The surface that the nanobody covered on its target, a putative bacterial carboxymethylenebutenolidase (dienelactone hydrolase, DLH), consisted mostly of loops. Rich in proline and glycine, these offered small nonpolar patches and backbone groups available for hydrogen bonding. All structures and binding effects described here were computed rather than measured.

The target sequence was: MGIVTTVNLSGFADVLDISPGLSAYLARPTAVGPTPPPGDGPSARGLPRPGVIVLHEAWGLDETIRAIADRLAGLGYLALAPDLFSAGGARRCLVATVRAMSSGRGRAFDDIEAARRWLTALPACNGRVGVIGFCLGGGLALLSAGRGFEVAAVNYGPLPRELDASLRAACPVVASYGGRDRTLRGAAGRLSAALGRAGVPHDVKEYPTAGHAFLSARPDGTPSGPRVLHPVLRAAGIGPEPLAAADAWVRIERFLTEHLGA

The starting nanobody, numbered sequentially rather than by an antibody scheme, was: QLQLVESGGGLVQPGGSLRLSCEASGFTVSIYVMGWYRQAPGKQRELVAYINNNGWIRYADSVKGRFTISRDNAKNTVYLQMNSLRPEDTAIYYCAKLYFPGLIPEAYYWGKGTPVTVSS

In silico complex, binder last:
Amino acid sequence: MGIVTTVNLSGFADVLDISPGLSAYLARPTAVGPTPPPGDGPSARGLPRPGVIVLHEAWGLDETIRAIADRLAGLGYLALAPDLFSAGGARRCLVATVRAMSSGRGRAFDDIEAARRWLTALPACNGRVGVIGFCLGGGLALLSAGRGFEVAAVNYGPLPRELDASLRAACPVVASYGGRDRTLRGAAGRLSAALGRAGVPHDVKEYPTAGHAFLSARPDGTPSGPRVLHPVLRAAGIGPEPLAAADAWVRIERFLTEHLGA
Amino acid sequence: QLQLVESGGGLVQPGGSLRLSCEASGFTVSIYVMGWYRQAPGKQRELVAYINNNGWIRYADSVKGRFTISRDNAKNTVYLQMNSLRPEDTAIYYCAKLYFPGLIPEAYYWGKGTPVTVSS
């Protein structure tokens, strides 16, 4: 059983090593109290939970991604966010990750698979695992849809060059794109059409008033990434858009419930 | 009220097989996590295998590939098929009802146990 048995549960969430050279943030639902669960309640408390792998943006495993993992844990999932930049400096890992998206192979996908296996091996996991990703991680989530996951949530993810080939055997997909996202023009339509051709259950929506990264908010509602860059990002229309984000989360949560449970 | 009754234990030669049964009353096994523990002489009880409410199964490394847990919902019974038995499998085997207070399962209801002896 290669599971870390000394994971600290006191803080509801923890950062840990899940394999050699790979760190991750684990968020879980509030533990059941010190007494055993009641024999006759309808509650899911104390039962094994489905899991969700959370794939971070170009900024790495930051407080925005931790907050998203915490949100999913609040919905009853075991949320695991691997640090895809664990192997070295962020710049080098980012370049390698972008290269991996082009080829469909590389360290990033090895790390995602390690995270999936670690989470499914966790005794509290019921064996069902989804994947959700944002920006860079959105592209990785899309490419991972056919790689052992029950459901994929893709948020402003770049599309692969070989889109139809990448969606062969894909799990169900929920996807969210900003209509003002100049970096991903036409992506929502292209993705929806490709999923339709592949016969993949899906819910793809483009939000006319949202730009890039419209779900990616710090807990205080401000944009992800270095604060010194926020004026530039705001000028570019990049960052949180509350109304679109609220709608996208309703769709994501409903889709996860349908295809993963919790 | 709640009851777990194990049966099927006994004396068997190395390489042999036994099938343990755990008949439950007072609750429905299929909506809970059910498992088998064992306690060898002088050792602490250890988890051997369990089956989750959704049918997902886990085994201890020491028994993986040799033991199979299953359940029959119509009979409200959990089984442990033990093949390729070894002397180190000698123990009292306990059926248990489990829950997850955190990440690791804990038993909160035990059967009386059924002894298994693997000896030439």

Each mutant was made from the best design so far, termed the parent, and compared with it.

The first mutant changed N to H at position 54 in CDR2, where the asparagine lay against target N126 and hydrogen bonded to its backbone. The substitution appeared detrimental to predicted binding and was dropped. The complex could not be modelled reliably, so it remained conjecture that the bulkier imidazole failed to reproduce the amide's hydrogen bond.

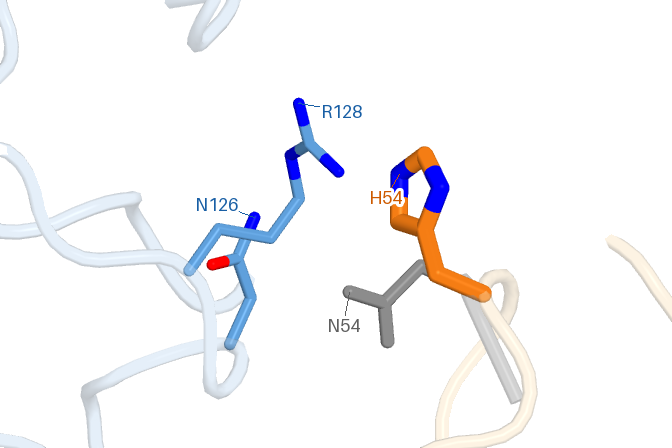
N to H at position 54, overlaid on the parent's pose, with the old side chain in gray, the new one in orange and target N126 and R128 in blue. Dashes in these pictures mark polar contacts in a single prediction; a bond that most other predictions lack is treated as absent in the text.

Nearby, N to D at position 52 altered a side chain that rested on target P48. With this substitution introduced, binding was predicted to weaken, and the parent was retained. No dependable pose emerged. Since aspartate is close to asparagine in shape, the cost of placing a charge beside a nonpolar proline was a plausible cause.

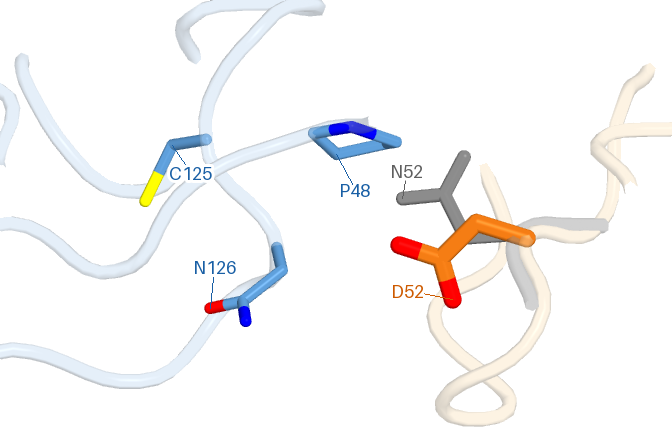
N to D at position 52, overlaid on the parent's pose, with target P48, C125 and N126.

In CDR3, I to Y at position 104 replaced a residue that only grazed target P123. Bearing this substitution, the binder was predicted to bind more strongly, and it became the parent. The tyrosine packed against target T6 and P123 and hydrogen bonded to the backbone of T5 and V7, although binder P105 lost its contact with P123. The ring probably helped by bridging two separate stretches of the target chain.

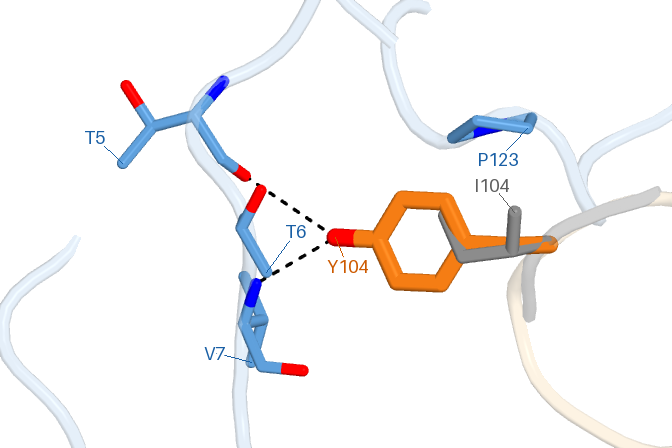
I to Y at position 104, with target T5, T6, V7 and P123.

The next mutant combined Y to V at position 59, a CDR2 residue that brushed target I3, with Y to F at position 104, which removed the hydroxyl from the ring contacting target T5, T6, V7 and P123. Together they rendered the binder more potent in predicted binding, and both were carried forward. V59 remained at the margin of I3. F104 made no hydrogen bonds but packed along T5, T6, V7 and P123, while binder L103 lost contact with target L9. The hydroxyl thus seemed dispensable, though this comparison could not assign the gain to either substitution.

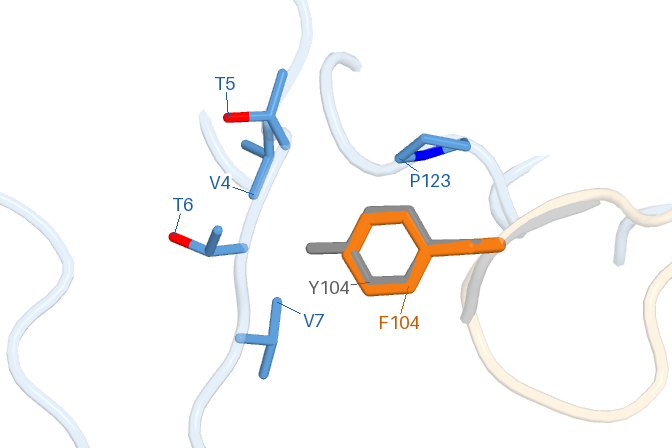
Y to F at position 104, with target V4, T5, T6, V7 and P123.

F to I at position 104 then put the starting residue in place of the ring lying across target T5, T6, V7 and P123. For this mutant, predicted affinity fell sharply relative to the parent, which was kept. Isoleucine merely skimmed those residues and V4, and a new hydrogen bond from binder R58 to the backbone of target A121 did not compensate. The short, branched side chain apparently could not fill the ring's space.

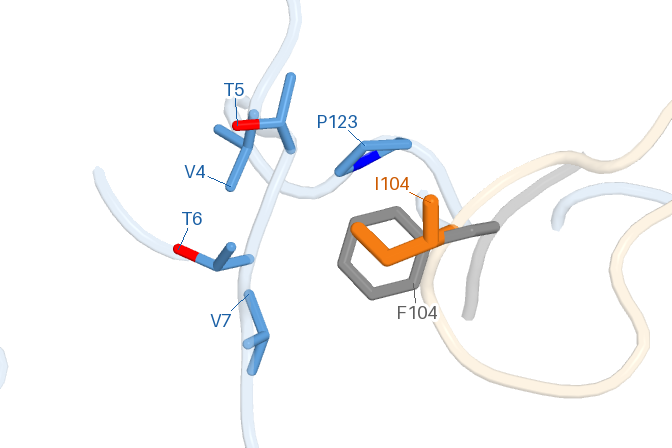
F to I at position 104, with target V4, T5, T6, V7 and P123.

In CDR2, Y to V at position 50 replaced a residue that hydrogen bonded to the backbone of target P123. The substitution appeared highly detrimental to computed binding, so Y50 stayed. The mutant's placement on the target was uncertain. Valine has neither the reach nor the hydroxyl of tyrosine, and the loss of either the bond or the ring's bulk may have been responsible.

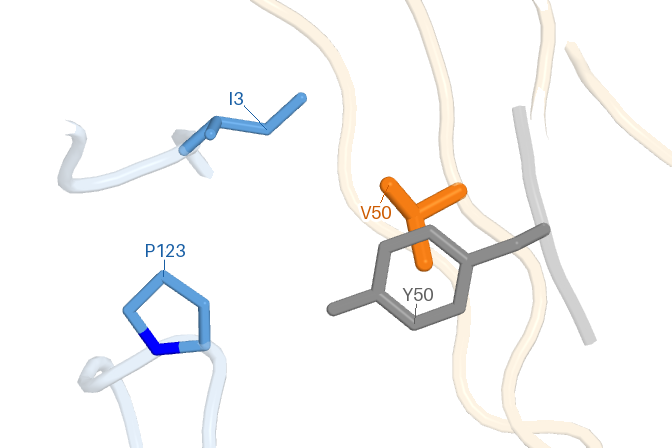
Y to V at position 50, with target I3 and P123.

V to Y at position 59 reversed one half of the earlier double substitution, at a site where valine scarcely reached target I3. When tyrosine was reintroduced, binding was expected to weaken, and V59 was retained. Y59 made only glancing contact with target M1, G2 and I3, and binder R58 gained a hydrogen bond to the backbone of target A121. The comparison isolated a predicted benefit of valine, but the contacts did not explain it.

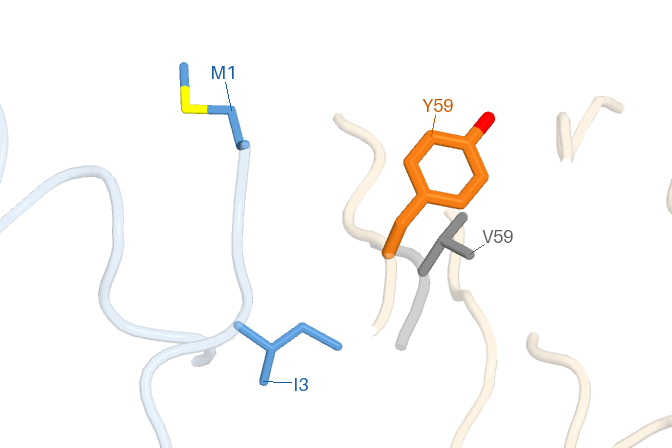
V to Y at position 59, with target M1 and I3.

In CDR1, V to D at position 33 changed another residue seated against target P48. Carrying the aspartate, the binder was predicted to bind far less strongly, and the parent stood. Modelling gave no trustworthy arrangement of the complex. As at position 52, the likely difficulty was that a carboxylate would have to shed water to face a proline ring offering nothing polar in return.

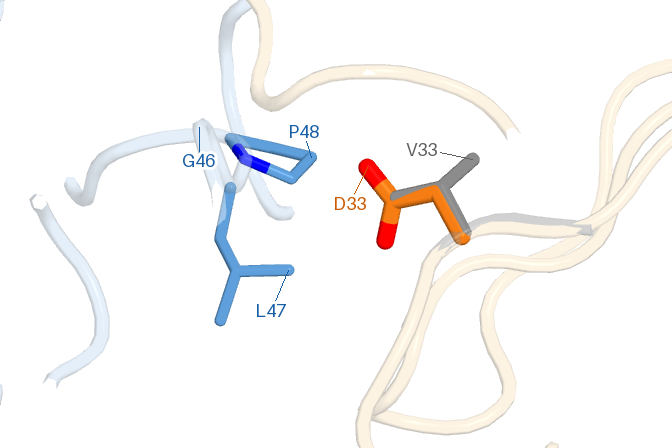
V to D at position 33, overlaid on the parent's pose, with target G46, L47 and P48.

N to Y at position 52 exchanged the asparagine on target P48 for an aromatic residue. This rendered the binder more potent in modelled binding, and the mutant became the parent. Y52 kept the contact with P48, extended to target N126 and hydrogen bonded to the backbone of P123. Binder Y50 lost its own bond to that backbone, and binder Y99 its contact with target T35. In contrast to aspartate, a large neutral ring probably suited this site because it could cover the proline while reaching a polar partner on the adjacent loop.

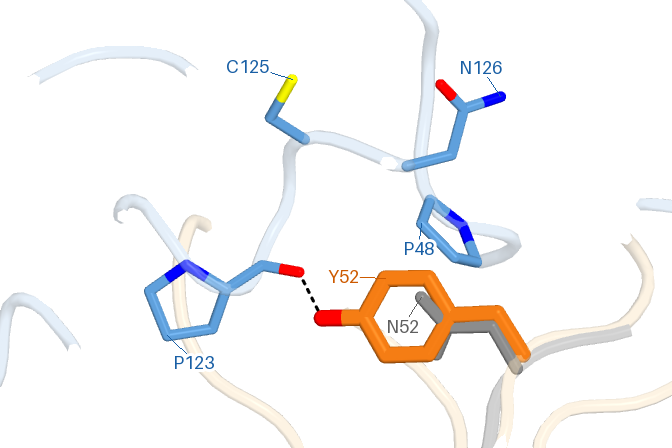
N to Y at position 52, with target P48, P123, C125 and N126.

R to F at position 58 replaced a CDR2 arginine that packed against target I3 and P123 and hydrogen bonded to the backbone of T120, L122 and C125. Computed affinity for this mutant dropped far below that of the parent, and R58 was kept. No pose could be assigned with confidence. A guanidinium group can donate hydrogen bonds to several carbonyls at once, whereas a phenyl ring donates none, which probably accounted for the loss.

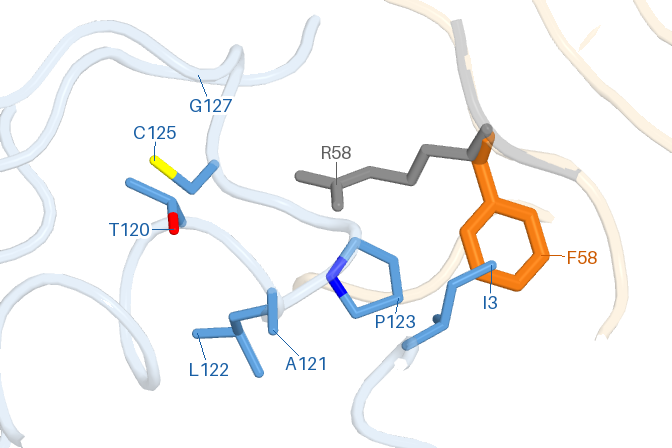
R to F at position 58, overlaid on the parent's pose, with target residues including I3, T120, L122, P123 and C125.

F to M at position 104 substituted a flexible nonpolar chain for the ring on target T5, T6, V7 and P123. It appeared severely detrimental to predicted binding and was not adopted. Methionine retained packing only with P123. Hydrophobicity alone therefore seemed insufficient, and engaging the target's N-terminal stretch probably required a broad, rigid face.

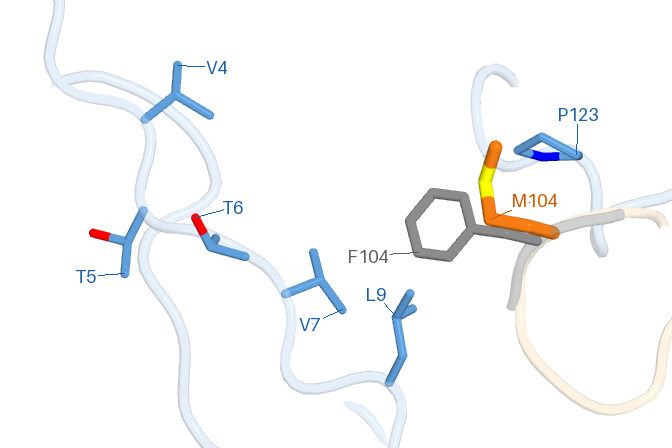
F to M at position 104, with target V4, T5, T6, V7, L9 and P123.

F to S at position 104 placed a small polar residue at the same site between target T5 to V7 and P123. With serine introduced, binding was predicted to weaken greatly, and F104 again remained. Serine made no persistent contact with the target. Although it shares a hydroxyl with tyrosine, it was presumably too short to reach the backbone that tyrosine had engaged.

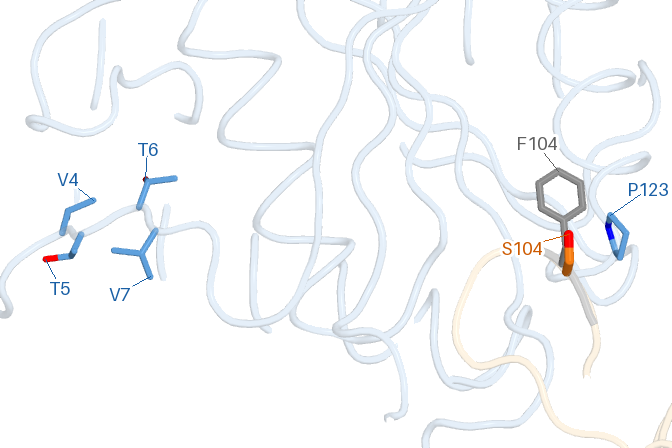
F to S at position 104, with target V4, T5, T6, V7 and P123.

In CDR2, W to Y at position 56 changed the aromatic residue lying over target N126 and G127. Bearing tyrosine, the binder was expected to bind more strongly, and this mutant became the parent. Y56 covered the same residues, while binder N54 regained packing against target N126 and binder Y99 against target T35. The smaller ring may have let the binder's loops settle more closely, although its own contacts offered no explanation.

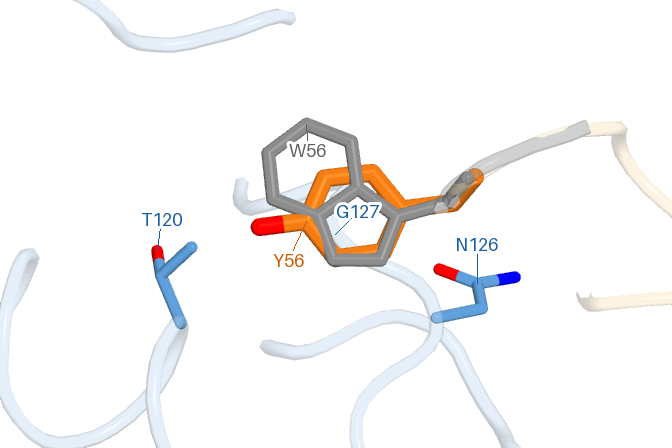
W to Y at position 56, with target T120, N126 and G127.

In CDR3, G to F at position 102 added a side chain where glycine had lightly touched target R28 and A124. The substitution rendered the binder less potent in predicted binding, and glycine was kept. F102 packed against target R28, A31, G33 and P34, but binder Y99 lost its contact with target T35. The added packing may have come at the expense of a loop conformation that glycine accommodated more easily.

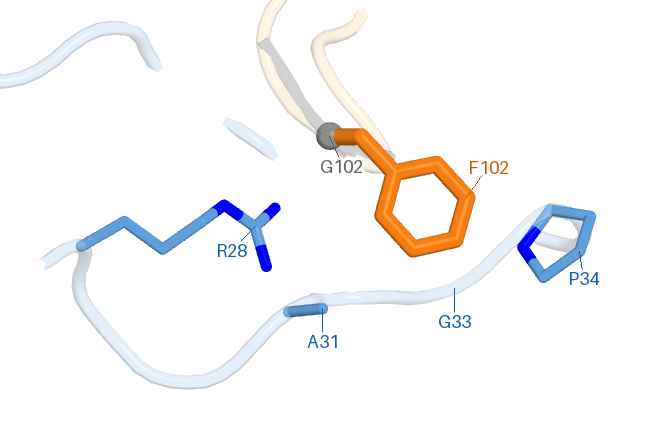
G to F at position 102, with target R28, A31, G33 and P34.

The best design overall differed from the start by N to Y at position 52, W to Y at position 56, Y to V at position 59 and I to F at position 104. It ranked far above the starting nanobody in predicted binding, and its interface was modelled with confidence.

Its sequence was: QLQLVESGGGLVQPGGSLRLSCEASGFTVSIYVMGWYRQAPGKQRELVAYIYNNGYIRVADSVKGRFTISRDNAKNTVYLQMNSLRPEDTAIYYCAKLYFPGLFPEAYYWGKGTPVTVSS

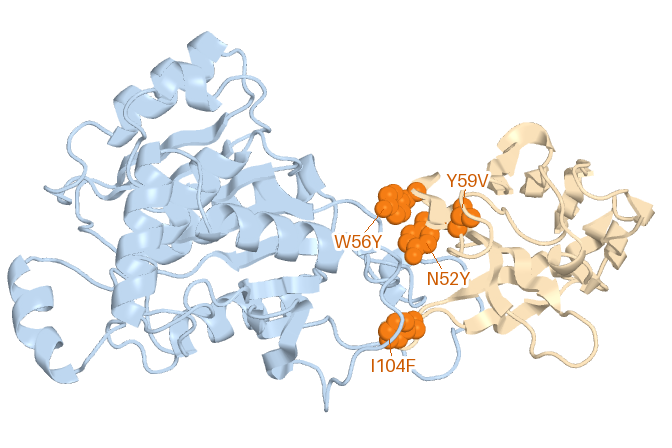
The whole final complex, with the target in pale blue, the binder in pale orange and the side chains that differ from the start as orange spheres.

Taken together, the predictions favored a binder that covered the target's prolines with neutral side chains and supplied hydrogen bonds to its exposed backbone. In the binder, position 104 called for an aromatic ring spanning target T5 to V7 and P123, and position 58 for an arginine addressing the backbone of T120, L122 and C125. Target P48 was best met by valine at position 33 and tyrosine at position 52. Tyrosine was also preferred at positions 50 and 56, and valine at position 59, for less evident reasons. Binder F100 and L103 contributed packing and main-chain hydrogen bonds to target G46 and A124, respectively, but were never varied.

The predictions disfavored aspartate beside target P48, histidine at binder position 54, the loss of Y50 or R58, and the nonaromatic residues tried at position 104. They also favored leaving glycine at position 102, where a bulky ring reached more of the target yet lowered the expected affinity.